Design review of a nanobody against a Coxiellaceae STAS domain-containing protein

The target was a STAS domain-containing protein from Coxiellaceae.

Target sequence: MTSNVFKVSGAITFETALALRKRGDRWIEKEKDILVDFQAVDQCNSAGLAVMTAWLRKAKRLNKSIGFIKIPSSLRVIAAVCGMTEILGIE

Starting nanobody sequence: QVQLVESGGGLVQAGGSLKVSCAASGRPVSSLAMAWFRQAPGKEREFVSGINLWGNTNYADSVKGRFTISRDNTKNTVSLQMDSLKPEDTAVYYCAASGPSIFGGRTPRFYAYWGQGTQVTVSS

Here is the predicted structure of the unmutated complex.
Amino acid sequence: MTSNVFKVSGAITFETALALRKRGDRWIEKEKDILVDFQAVDQCNSAGLAVMTAWLRKAKRLNKSIGFIKIPSSLRVIAAVCGMTEILGIE
Amino acid sequence: QVQLVESGGGLVQAGGSLKVSCAASGRPVSSLAMAWFRQAPGKEREFVSGINLWGNTNYADSVKGRFTISRDNTKNTVSLQMDSLKPEDTAVYYCAASGPSIFGGRTPRFYAYWGQGTQVTVSS
């Protein structure tokens, strides 16, 4: 059985976002349920929101389940400033 | 912040029907991914049916075609209509709701809020 936890690590920036997005896309295509774990992310900016939004759109399109855990506080702040907390389900 | 209370369980003959309901408070059910799980004695809690945040429904293979999940935004409830019941459906049925950033899932780890459960017993 394949794991349903997709662990993200390192920096999420515009330079790394496309490769990260493609990795997550393959997980969404393969699995029915996906938890994306941000615990090992050490730096991120608004590229993180773009990647998360793209994954949500893909999961919705494919009728897959997805969740985000351990979201970095910096990303939560950016989501609030950008008015994206409701779309991403962030408190 | 979210409280869930199940109702509607009981004893029913094999081949019969039963509807269980889950009343939610604290947040609208339209803003939560909601699911029913069940647990028979000595067994692990298993997914039965769910409605994800986008309104799409999912069913375990063992209940497809027999069970129907529905949501009533006015009453703030989620219900499970169970038809063609079998003795194997005997279990405690639990309502579950997602926490933040969770858009659905088929395992208990996706859900932060749980009801007390309601017993469904199907006699042969």
């Amino acid at each position: 059985m394949t794991s349903n936890v997709f662990k993200v690590s390192g920096a999420i920036t515009f330079e790394t976002a496309l490769a990260l997005r493609k990795r997550g896309d393959r997980w969404i295509e393969k699995e029915k349920d996906i938890l994306v774990d941000f615990q090992a992310v050490d730096q991120c900016n608004s590229a993180g929101l773009a990647v998360m939004t793209a994954w949500l759109r893909k999961a919705k399109r494919l009728n897959k389940s997805i969740g985000f855990i351990k979201i970095p506080s910096s990303l939560r702040v950016i989501a609030a400033v950008c008015g994206m907390t409701e779309i991403l389900g962030i408190e | 912040q979210v409280q869930l209370v199940e109702s509607g369980g009981g004893l029913v003959q094999a081949g019969g029907s039963l509807k269980v309901s889950c009343a939610a408070s604290g947040r609208p059910v339209s803003s939560l991914a909601m699911a029913w799980f069940r647990q028979a004695p000595g067994k692990e809690r298993e997914f039965v049916s769910g409605i994800n945040l986008w309104g799409n429904t999912n069913y375990a293979d063992s209940v497809k075609g027999r069970f129907t999940i529905s949501r009533d935004n006015t009453k703030n409830t989620v219900s499970l209509q169970m038809d063609s019941l079998k003795p194997e459906d005997t279990a405690v049925y639990y309502c579950a709701a997602s926490g933040p950033s969770i858009f659905g899932g088929r395992t208990p780890r996706f859900y932060a809020y749980w009801g007390q459960g309601t017993q469904v017993t199907v006699s042969s």

Nothing here was measured; all structures and outcomes are computed predictions.

The first variant, G104→L in the binder's CDR3, appeared to impair predicted binding severely. The glycine had only grazed target S65 and I66, and with leucine the binder could not be placed reliably. The loop may need glycine's small size or backbone freedom here. The starting design remained the current lead.

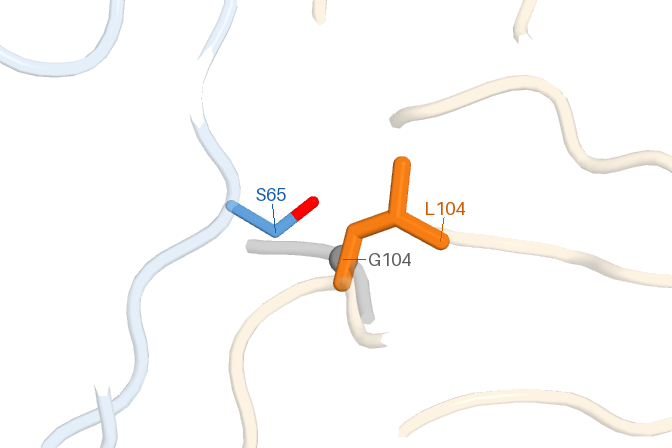
G104→L laid onto the earlier design's pose beside target S65, with the old side chain in gray, the new one in orange and the target in blue. These views use one predicted model apiece and draw its polar contacts as dashes; the description keeps to bonds found in a majority of the models.

Computationally, the binder carrying N56→Q in CDR2 bound more favorably than the current lead. The asparagine had rested against target N63, whereas the glutamine hydrogen-bonded to the backbone of K60 in a target helix. One extra methylene probably gave the same amide group the reach it needed. This variant became the current lead.

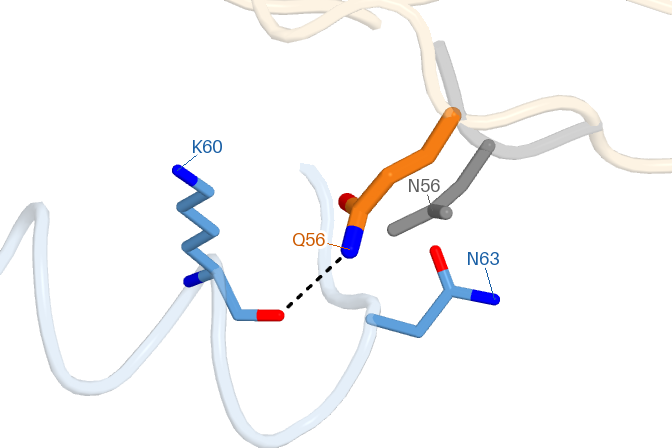
N56→Q with target K60 and N63.

When G104→D/F110→L was put into CDR3, predicted affinity fell sharply. Binder F110 had lain across D33, I34 and L35 on a target strand, and the variant had no dependable pose to compare. Leucine may have covered that strand less well, but replacing G104 had already been damaging once, so the loss could not be pinned on F110→L. Neither substitution was kept.

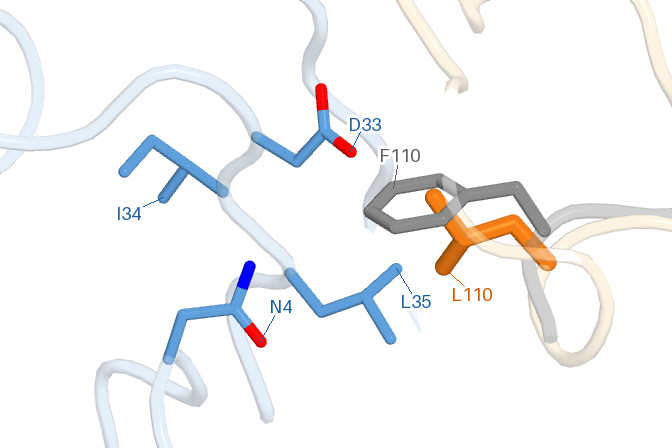
F110→L laid onto the earlier design's pose, with target N4, D33, I34 and L35.

N58→H/T107→S appeared to improve binding in the model. In CDR2, H58 preserved the asparagine's hydrogen bond to target N63 and added one to that residue's backbone. Binder position 107 only brushed target D33 with either side chain. Elsewhere, binder R106 settled against target K32, while hydrogen bonds from binder G105 to target S65 and from binder R109 to target N4 disappeared. The histidine's extra bond was a plausible source of the gain, though neither substitution was tested alone. Both were carried forward.

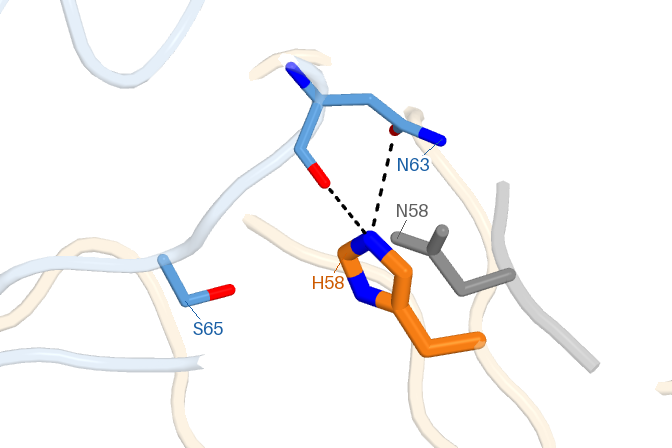
N58→H with target N63 and S65.

The binder carrying R109→I in CDR3 was computed to bind comparably to the current lead. Both side chains leaned on target L35, which suggested that this contact used the arginine's hydrocarbon stem and did not need its charge. The substitution was not adopted from this variant.

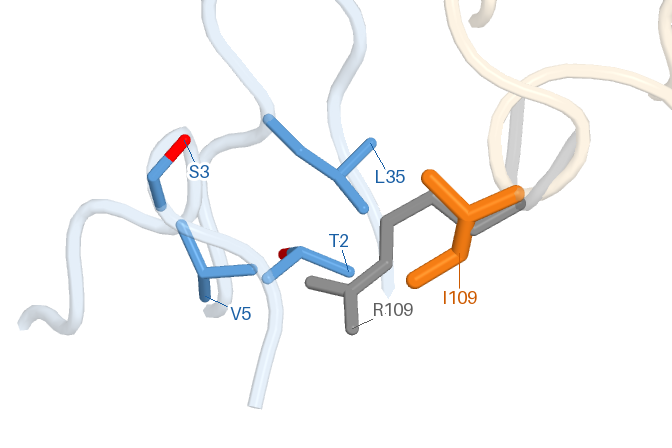
R109→I with target T2, S3, V5 and L35.

With Q56→N/R109→Q in the binder, predicted affinity fell. Back at asparagine, position 56 touched and hydrogen-bonded to target N63 but no longer bonded to the K60 backbone. Binder H58 also lost its bond to the target N63 backbone, although binder S101 gained one to the backbone of target L88. Since Q109 still met target L35, and glutamine had earlier outperformed asparagine at 56, the reversion was the likelier cause. The current lead was unchanged.

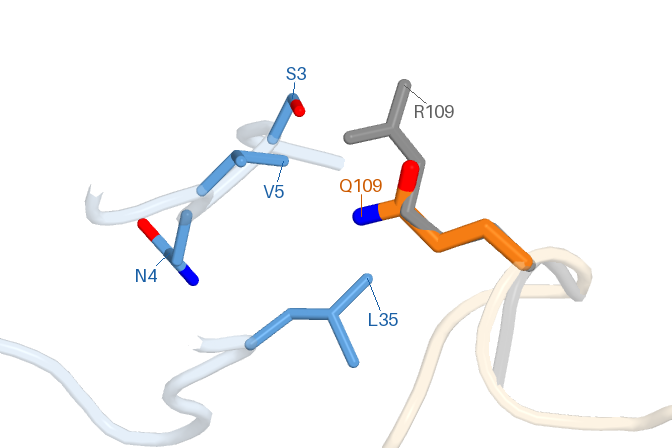
R109→Q with target S3, N4, V5 and L35.

L32→H/R106→L/R109→I appeared to strengthen predicted binding. Binder position 32, in CDR1, had no consistent contact before or after. L106 kept the arginine's packing against target K32 and D33 and its backbone hydrogen bond to D33, while removing a positive charge from beside the lysine. I109 touched target M1 as well as L35, and binder S101 gained a hydrogen bond to the target L88 backbone. Because R109→I alone had been neutral, relief of charge repulsion at 106 was an attractive explanation, but no variant isolated it. All three substitutions entered the current lead.

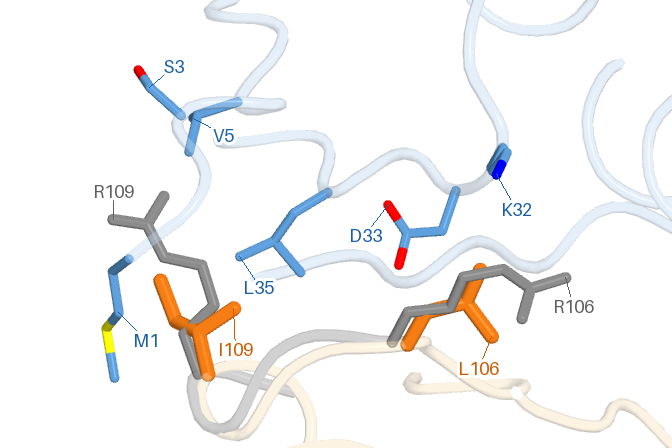
R106→L and R109→I with target M1, S3, V5, K32, D33 and L35.

Computationally, the variant carrying G105→E/L106→F/P108→L bound far less favorably than the current lead. E105 made a backbone hydrogen bond to target S65, but F106 lost the leucine's hold on target K32 and D33, merely skimming D33 and S65. Position 108 stayed without a stable contact. The changes extended to CDR2, where W54 lost target A59 and Q56 lost target K60 and N63. Replacing a glycine and a proline together may have reshaped CDR3 and shifted the whole binder. The variant was dropped.

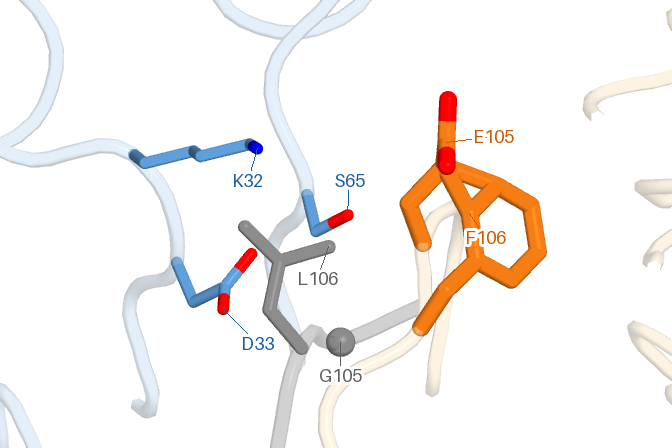
L106→F and G105→E with target K32, D33 and S65.

T57→L appeared to have no effect on modelled binding. Although it lay between two CDR2 residues that bonded to the target, neither threonine nor leucine made a lasting contact, so the added hydrophobic surface presumably had nothing to bury against. T57 was retained.

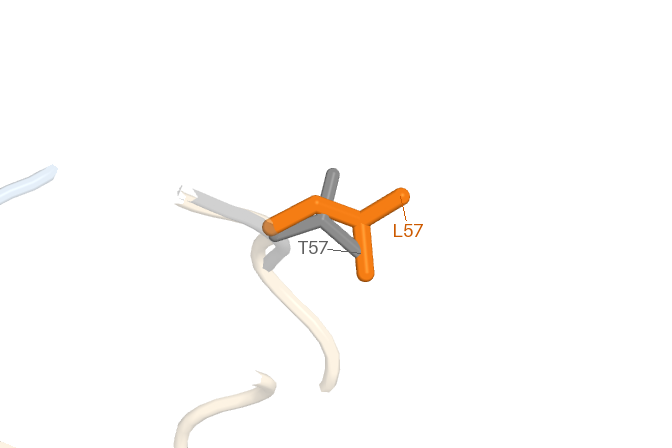
T57→L, with no target residue near enough to be drawn.

When F103→N was introduced into CDR3, predicted affinity dropped steeply. The phenylalanine had nestled among target L56, I66, F68 and L88, a hydrophobic cluster drawn from helices and a strand. Asparagine kept the main-chain hydrogen bond with target I66 and added a backbone bond to S65, but gave up that packing. Binder I102 picked up target L35 and I69, while binder W54 lost target A59 and binder S101 lost bonds to the target L88 and G89 backbones. A small polar amide was probably a poor substitute for a buried ring, and F103 stayed.

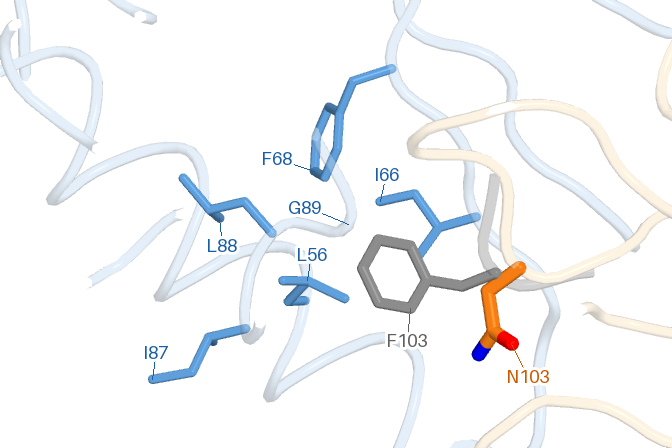
F103→N with target L56, I66, F68, I87, L88 and G89.

S101→Y, also in CDR3, appeared to weaken predicted binding greatly. The serine had sat against target F68, paired its main chain with F68 and G89, and used its hydroxyl to bond to the L88 and G89 backbones. Tyrosine spread over target F68, I71, G89 and I90, but of those hydrogen bonds only the one with F68 survived. The wider packing apparently could not repay the loss of a close polar fit, and the substitution was rejected.

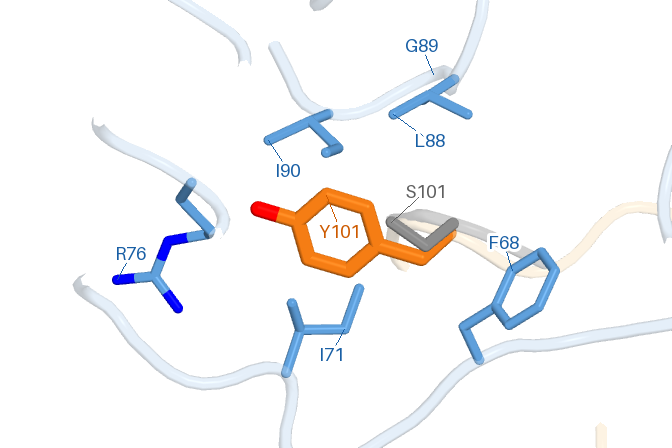
S101→Y with target F68, I71, R76, L88, G89 and I90.

In the computed comparison, the binder carrying Q56→N/S101→G/L106→R bound less favorably than the current lead. N56 lost the bond to target K60 and scarcely reached N63, and binder H58 lost its bond to the N63 backbone. G101 kept both main-chain bonds but lacked the serine's side-chain contacts. R106 retained the leucine's contacts while returning a positive charge to the neighborhood of target K32. Any of these changes could have contributed, and a new contact between binder F103 and target G89 did not make up for them. None was kept.

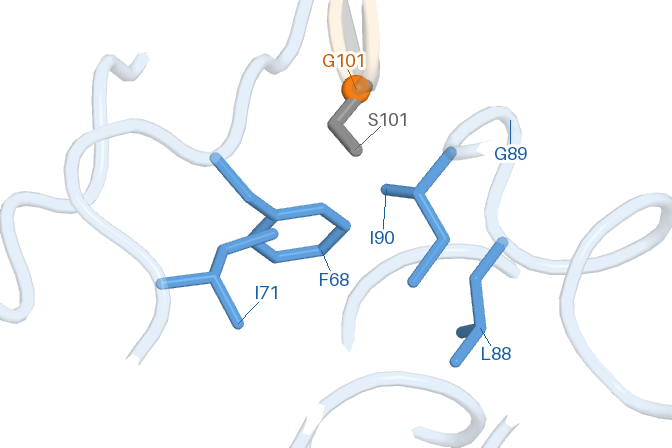
S101→G with target F68, I71, L88, G89 and I90.

Putting S101→L/S107→Y into the binder lowered its expected affinity drastically. No trustworthy pose emerged, so there were no new contacts to read. Leucine could not supply the hydroxyl bonds of S101, and the result echoed the earlier one with a bulky residue there. Tyrosine at 107, where serine had only lightly touched target D33, may also have interfered. The current lead stood.

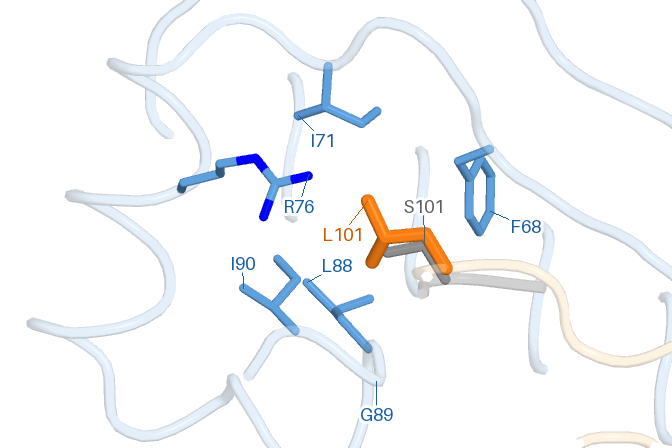
S101→L with target F68, I71, R76, L88, G89 and I90.

F103→P/G105→K appeared to impair binding heavily in the prediction, which gave no well-defined complex. Proline removed both the aromatic ring and the backbone NH at a position that had paired with target I66. Lysine added bulk and charge where glycine had lain in slight contact with target D33 and S65. Either could have disrupted the loop, and both were discarded.

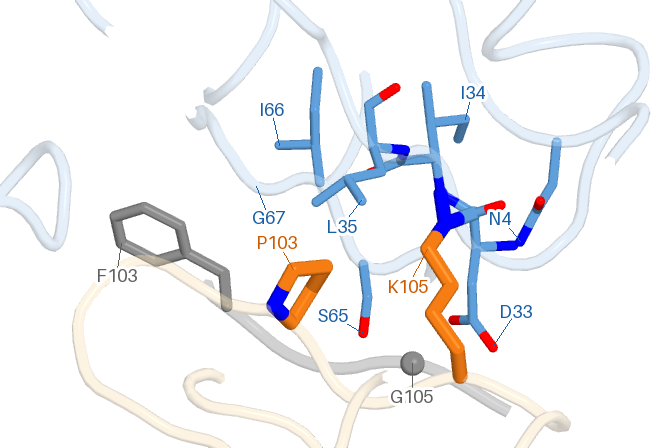
F103→P and G105→K with target N4, D33, I34, L35, S65, I66 and G67.

Computationally, the binder carrying R27→Y in CDR1 bound less well than the current lead. The arginine had formed a salt bridge with E91, the last residue of the target sequence, whereas tyrosine found no steady partner. Losing that charge pair was the likely cost, so R27 remained.

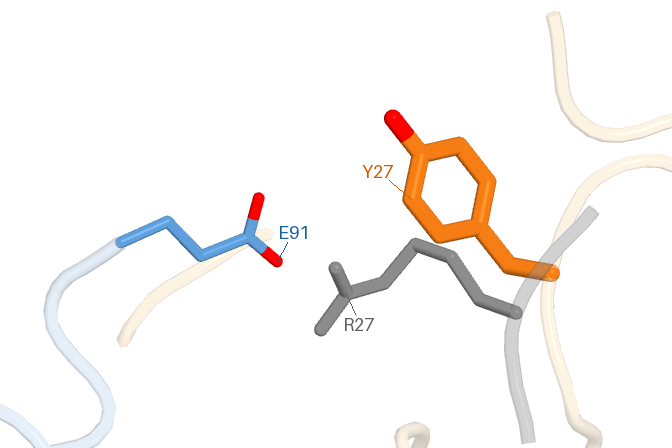
R27→Y with target E91.

When F103→L/G105→L went into the binder, predicted affinity fell a long way. The variant could not be positioned with confidence, leaving the cause uncertain. Leucine, though hydrophobic, may have filled the space among target L56, I66, F68 and L88 less well than phenylalanine, or a side chain at binder position 105 may have distorted the loop. The pair was not kept.

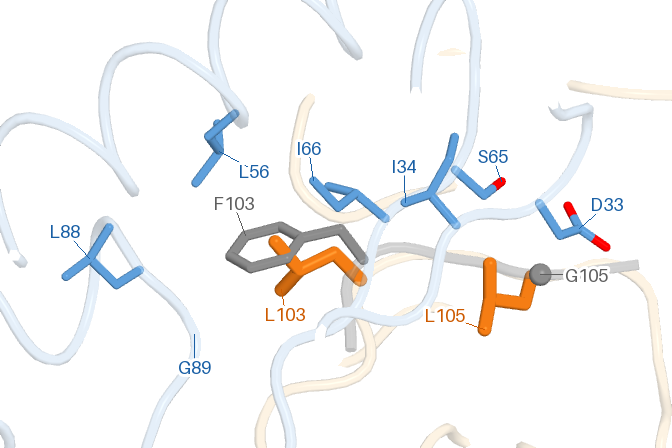
F103→L and G105→L with target D33, I34, L56, S65, I66, L88 and G89.

The best design overall carried L32→H/N56→Q/N58→H/R106→L/T107→S/R109→I. It was predicted to bind far better than the starting nanobody, and its interface was modelled with confidence.

Final sequence: QVQLVESGGGLVQAGGSLKVSCAASGRPVSSHAMAWFRQAPGKEREFVSGINLWGQTHYADSVKGRFTISRDNTKNTVSLQMDSLKPEDTAVYYCAASGPSIFGGLSPIFYAYWGQGTQVTVSS

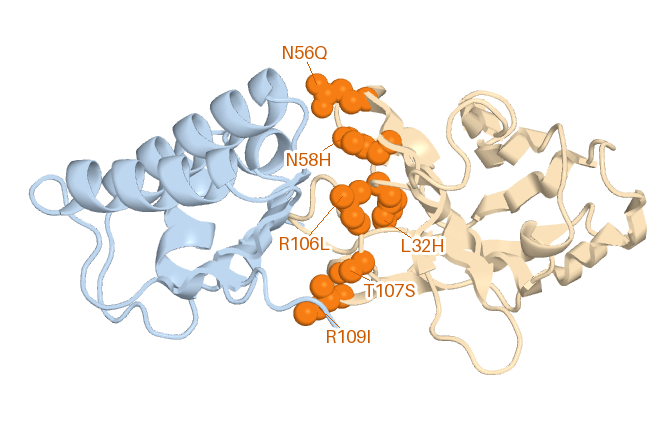
The whole final complex, with the target in pale blue, the binder in pale orange and the side chains that differ from the start as orange spheres.

The predictions favored a binder whose CDR3 paired its main chain with target I66, F68 and G89. Within that loop they preferred a small hydroxyl-bearing serine at 101, bonding to the target backbone, and phenylalanine at 103, set into the hydrophobic cluster. Hydrophobic binder residues L106, I109 and F110 covered target M1 and K32 through L35, although position 109 accepted arginine about equally. Outside CDR3, the favored residues were glutamine at 56 to reach the target K60 backbone, arginine at 27 to pair with target E91 and, less certainly, histidine at 58 to bond with target N63. Binder W54, against target L56, A59 and K60, also formed part of the interface but was never varied, nor were binder P100 and I102.

The predictions argued against bulk at binder position 101, loss of the ring at 103 and replacement of G104. Every variant that replaced G105 also fared badly, and a positive charge at 106 beside target K32 looked unfavorable, though both of those lessons rested on combined substitutions.